Mutating a minibinder against a methyl-accepting transducer domain

The target, a methyl-accepting transducer domain-containing protein: MRNMNVGVKVARQVRTAEHAIDQAMIEVCKLIQTALEGRLEARLAAEVGQTALEDIVTGLNRLATVRAAVAAGHAGLSTVADNHAIGWRLDGMSENKNILQASSSASSGVLHLAA

The starting binder, 94 residues long: NGDEEEAPLDAEDLEFIREMMHAFVENFVKPVGEAMNASPSQQKQLDDLVASKQARIDELIEEYKGAPPDDLIEALGKEVIALAVALLVFLLNN

Backbone model:
Amino acid sequence: MRNMNVGVKVARQVRTAEHAIDQAMIEVCKLIQTALEGRLEARLAAEVGQTALEDIVTGLNRLATVRAAVAAGHAGLSTVADNHAIGWRLDGMSENKNILQASSSASSGVLHLAA
Amino acid sequence: NGDEEEAPLDAEDLEFIREMMHAFVENFVKPVGEAMNASPSQQKQLDDLVASKQARIDELIEEYKGAPPDDLIEALGKEVIALAVALLVFLLNN
Repeated sequence: MRNMNVGVKVARQVRTAEHAIDQAMIEVCKLIQTALEGRLEARLAAEVGQTALEDIVTGLNRLATVRAAVAAGHAGLSTVADNHAIGWRLDGMSENKNILQASSSASSGVLHLAA
Repeated sequence: NGDEEEAPLDAEDLEFIREMMHAFVENFVKPVGEAMNASPSQQKQLDDLVASKQARIDELIEEYKGAPPDDLIEALGKEVIALAVALLVFLLNN
């Protein structure tokens, strides 16, 4: 039972990292918007700042890869918890998976499930 | 709160945390090498990252074994963020 409580705390801490990655992606999207709106207002030629814009978009793509990596790491935690907890009830984790699956199929934004 | 002070982590709890975090790091990094079709040199960098973070986790567990359990959990959370940043930097350079 103590190991189950510690496992939940670790999993919650990993979810905090997932939320931080989401927030970082949001800020990168805002940066892209600001950059493009600024070019439109200044009436700059399309090629001005194109390399910088491409680099920012690449950064967003790499953040998405890191986000997938965190999810894979989280799955690894669950595997270890399952191996140790025969008779542990990981109902919270299993039910969270079911809730997330239902939310993603029904909700207009699975990550709005946190919002 | 002091009325709900958690018992110190015993050796079984610490080993459980170690196993979870080692698995987290391995599964965090492994799909990146596959997704990027990493060269042997890139794969070695990813393997070194895994080993480095697993060693860091072991250091933190030893450092915090007499501390309140939540202090270790918080420190591990910071290492998860550091791992995410390190992976992002690696991807941006490759």

The site is mostly helical. Small and nonpolar target residues such as V10, V14, V66, A69, G73 and V80 make up much of it, with K9, R62 and H84 offering polar partners. The binder meets it mainly with its first and third helices.

All the structures and effects here are computed predictions, judged at the interface, and none is measured. Each step makes one mutation in the parent, the best design so far.

Binding with P31→Y is predicted to improve. The proline, in the binder's first helix, only grazes the target's A72, whereas tyrosine lies against A68, A69 and A72. Alanines leave room for a flat ring to settle close to a helix, and covering that patch plausibly explains the gain. Losing a proline may also suit the binder's own helix. Y31 joins the parent.

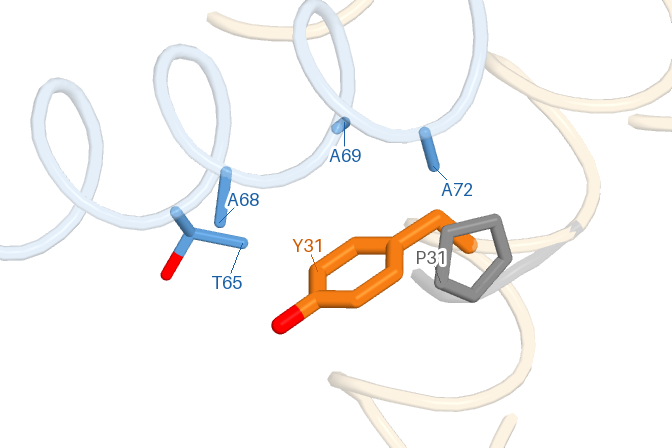
P31→Y beside the target's T65, A68, A69 and A72, with the old side chain gray, the new one orange and target residues blue. Each close-up shows one of several predicted models, with close polar atoms joined by dashes; the text counts only contacts that most of the models share.

The D70→N variant, set against the parent, is predicted to be an equivalent binder. In the third helix, aspartate forms a salt bridge with the target's K9, and asparagine hydrogen-bonds to the same lysine. A neutral polar partner seems to serve about as well as a charged one. The parent keeps D70.

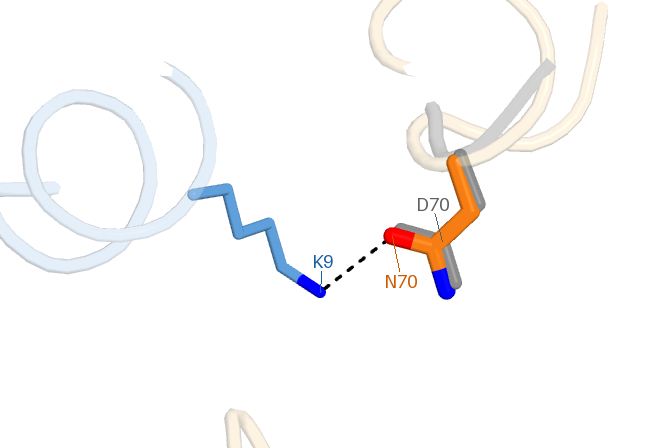
D70→N beside the target's K9.

Given F28→S, the model expects improved binding. The phenylalanine, in the first helix, rests against the target's V66, A69 and V70. The much smaller serine hydrogen-bonds to the backbone of A69 instead. Elsewhere, the binder's V80 reaches the target's V14, while some contacts with the target's R2, V6 and L77 disappear. Giving up a large hydrophobic group usually has a cost, so perhaps the ring crowds this spot and the helices sit together better without it. S28 is carried forward.

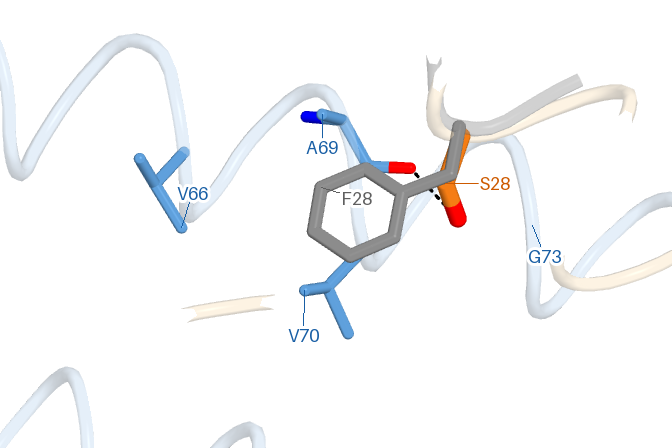
F28→S with the target's V66, A69, V70 and G73.

Once L92→W is made, the binder is expected to grip about as tightly as the parent does. Leucine, late in the third helix, leans on the target's R62, while tryptophan lies against D55, T58 and G59. The larger ring apparently trades one surface for another with no net benefit, and L92 stays.

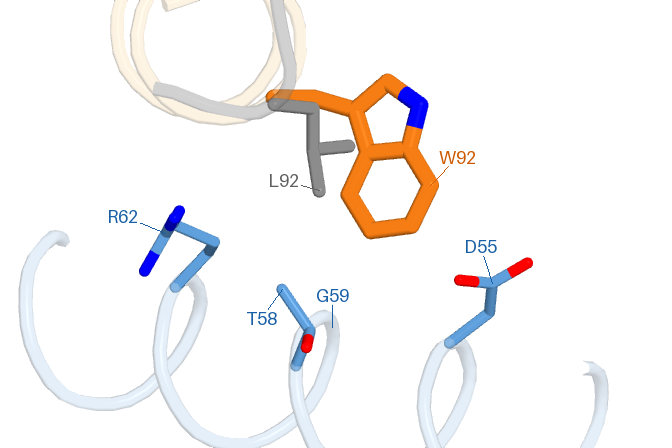
L92→W near the target's D55, T58, G59 and R62.

The I73→L change seems to do nothing for predicted binding. Both side chains extend from the third helix to the target's K9, but isoleucine also touches Q13 and leucine touches V10. The two are the same size and similarly nonpolar, which may be why either fits. I73 remains.

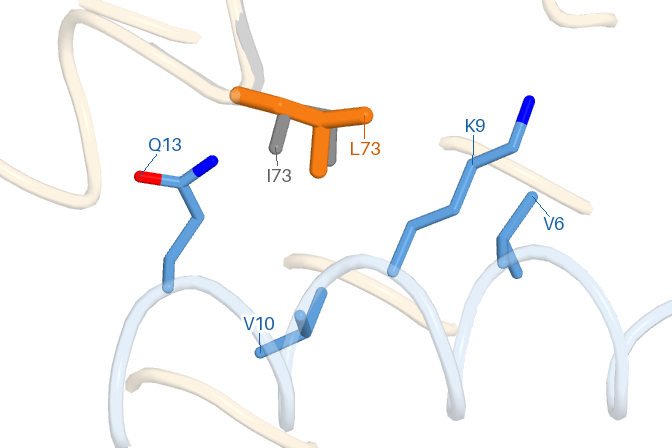
I73→L among the target's V6, K9, V10 and Q13.

When it comes to N27→G, computed binding stays where it was. This first-helix asparagine only brushes the target's A72, G73 and G76, and glycine is similarly loose against A69, A72 and G73. The side chain appears to contribute little, and the mutation is not kept.

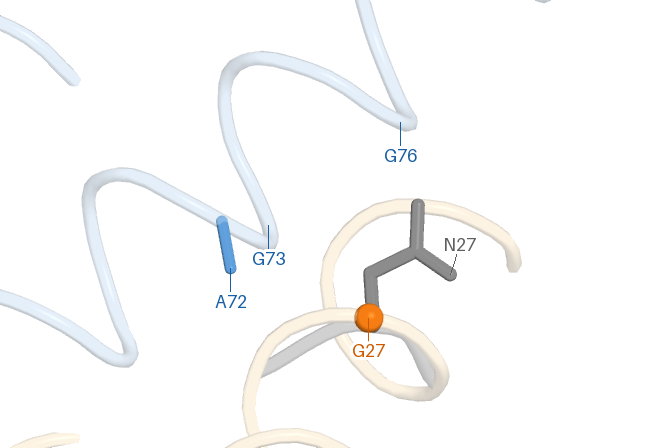
N27→G opposite the target's A72, G73 and G76.

Predicted binding with D10→E holds. D10, in the loop before the first helix, forms a salt bridge with the target's R2 in the starting design, but in the current parent it merely skims M1. Glutamate finds no lasting partner, so its extra reach goes unused. D10 stays.

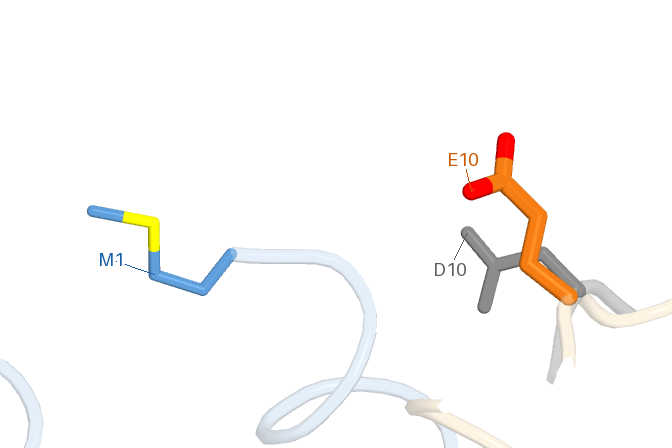
D10→E near the target's M1.

The L91→K variant is a weaker binder than the parent in the prediction. Both residues lie against the target's R62 and T65 from the third helix, and both hydrogen-bond to R62 through their backbone. Lysine, however, brings a positive charge close to that arginine, making repulsion the likely cause. Leucine can cover the nonpolar stretch of an arginine side chain without that penalty, and the parent retains it.

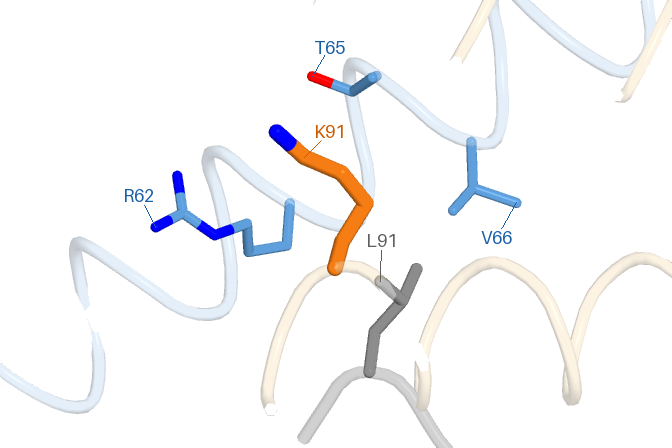
L91→K against the target's R62, T65 and V66.

Given S28→A, the model expects unaltered binding. Alanine cannot make serine's hydrogen bond to the target's A69 backbone and simply nestles against that residue. This sharpens the earlier result: since both small residues do about equally well, the advantage over phenylalanine probably comes from reduced bulk more than from the hydrogen bond. The parent keeps S28.

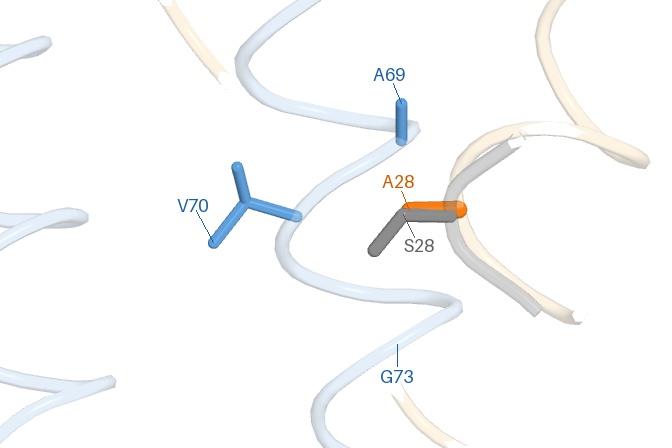
S28→A with the target's A69, V70 and G73.

With E19→V in place, the modelled grip is about as tight as the parent's. The first-helix glutamate hydrogen-bonds to the target's H84. Valine gives that up and meets the target's V80, and the binder's F24 adds contact with the target's H74 and L77. Either the new packing offsets the loss or the bond is worth little. E19 stays.

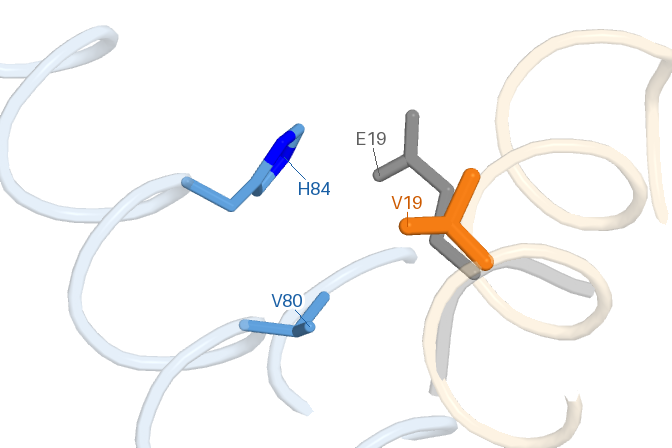
E19→V near the target's V80 and H84.

The D10→M change appears to make no difference to predicted binding. Like aspartate, methionine hardly reaches the target's M1. With a longer acid and now a nonpolar side chain both making no difference, this loop position looks peripheral. The parent is unchanged.

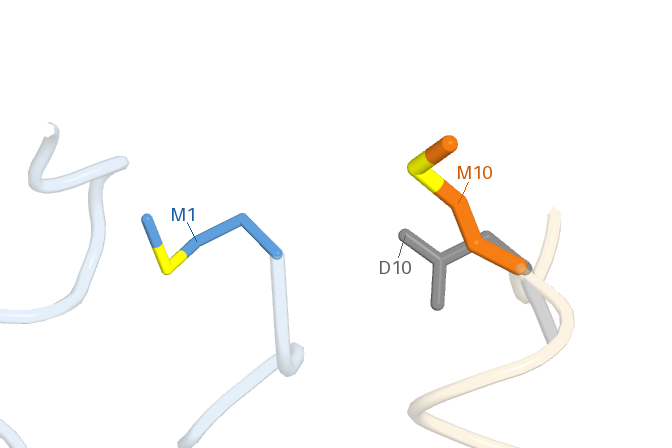
D10→M near the target's M1.

As for Y31→H, expected binding stays level. Histidine covers the same target alanines as tyrosine, A68, A69 and A72. That suggests the patch rewards a ring laid across it and has no particular need for tyrosine's hydroxyl. Y31 remains.

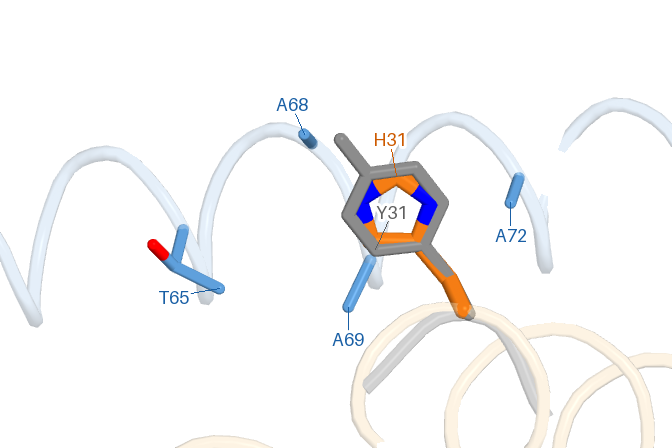
Y31→H over the target's T65, A68, A69 and A72.

Binding with E19→A is predicted to hold. Alanine loses the hydrogen bond to the target's H84 and scarcely reaches the target's V80, while the binder's E6 picks up a salt bridge with the target's K9. Taken with the valine result, this suggests the H84 bond is dispensable, though both variants gain contacts elsewhere that could mask a loss. E19 again stays.

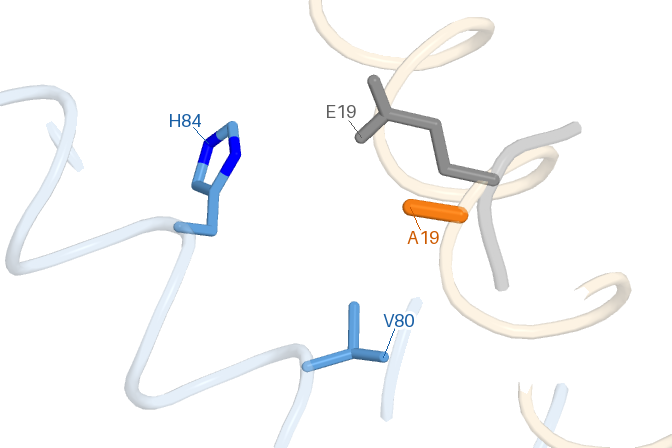
E19→A near the target's V80 and H84.

The A23→I variant is computed to bind about as well as the parent. Alanine, in the first helix, only just meets the target's G76 and V80, and isoleucine sits firmly against both. There is evidently room for a larger nonpolar group, but the contacts don't explain why filling it brings no gain. A23 is retained.

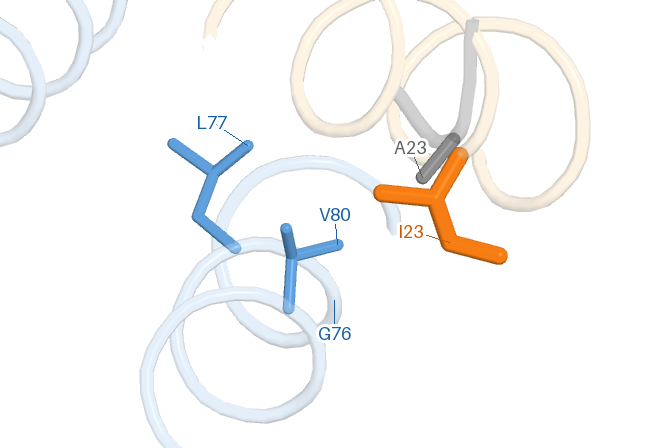
A23→I facing the target's G76, L77 and V80.

For D3→E, the model expects binding to be unaltered. Neither acid, in the binder's N-terminal loop, keeps a contact with the target. The salt bridge from the binder's E6 to the target's K9 turns up again, with no evident benefit. The mutation is left out.

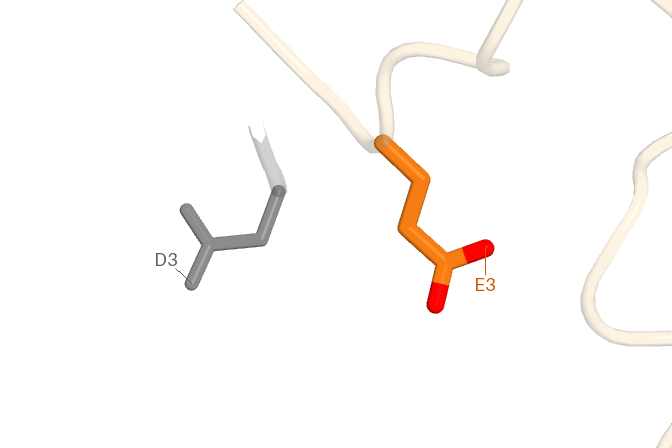
D3→E, with the old binder laid onto the new pose and no target residue close enough to draw.

Once G2→L is made, the predicted grip is much like the parent's. Leucine, like glycine, finds no stable place on the target, and a nonpolar side chain needs a surface to cover if it is to help. A new hydrogen bond from the binder's A7 backbone to the target's R2 seems to add little. G2 stays.

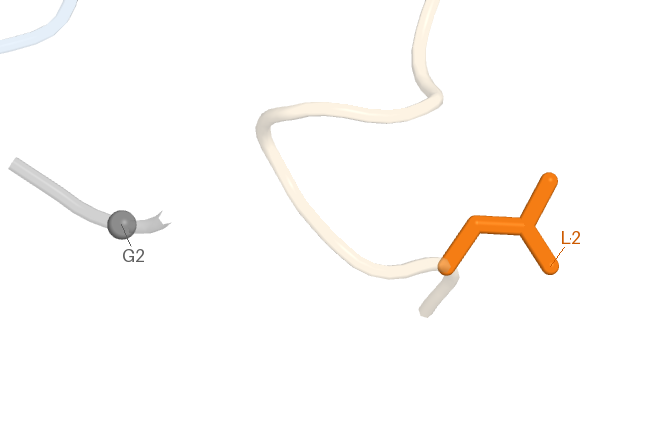
G2→L, with the old binder overlaid on the new pose and no target residue near enough to show.

The E12→D change seems to leave modelled binding as it is. Glutamate, early in the first helix, rests on the target's M1 and hydrogen-bonds to its backbone. The shorter aspartate holds neither contact, which suggests that this attachment to the end of the target chain carries little weight. The parent keeps E12.

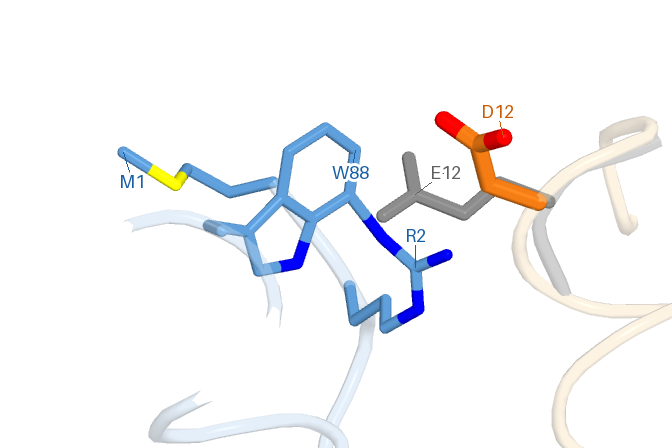
E12→D with the target's M1, R2 and W88.

The best design overall carries P31→Y and F28→S. It is predicted to bind far better than the starting design, and its modelled interface is a confident one.

Its sequence: NGDEEEAPLDAEDLEFIREMMHAFVENSVKYVGEAMNASPSQQKQLDDLVASKQARIDELIEEYKGAPPDDLIEALGKEVIALAVALLVFLLNN

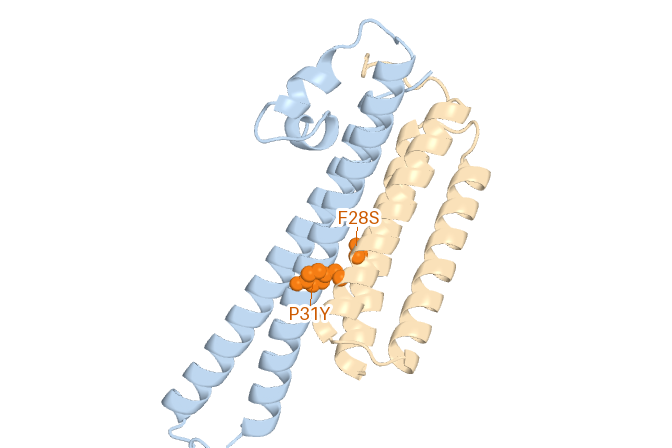
The final complex, with the target pale blue, the binder pale orange and the side chains that differ from the start as orange spheres.

The predictions favor a mostly nonpolar face on two binder helices. In the first, F16, I17, M20 and F24 cover a stretch of target that includes V6, V10, V14, V70, L77 and V80. In the third, V80 and I81 meet the target's V14 and A17, and L88 meets its R62, L63 and V66. These binder positions are never mutated here, so their importance is inferred from the structure alone.

The clearest predicted preferences are for a small residue at binder position 28, serine or alanine, next to the target's A69, and a ring at 31, tyrosine or histidine, across its A68, A69 and A72. Leucine suits position 91 beside the target's R62. Near the target's K9, either aspartate or asparagine serves at 70, and either isoleucine or leucine at 73. Binder positions 12, 19, 23, 27 and 92 and the N-terminal loop tolerate the substitutions tried without gaining from them. What the predictions advise against is a bulky ring at 28, proline at 31, and a positive charge at 91, close to the target's R62.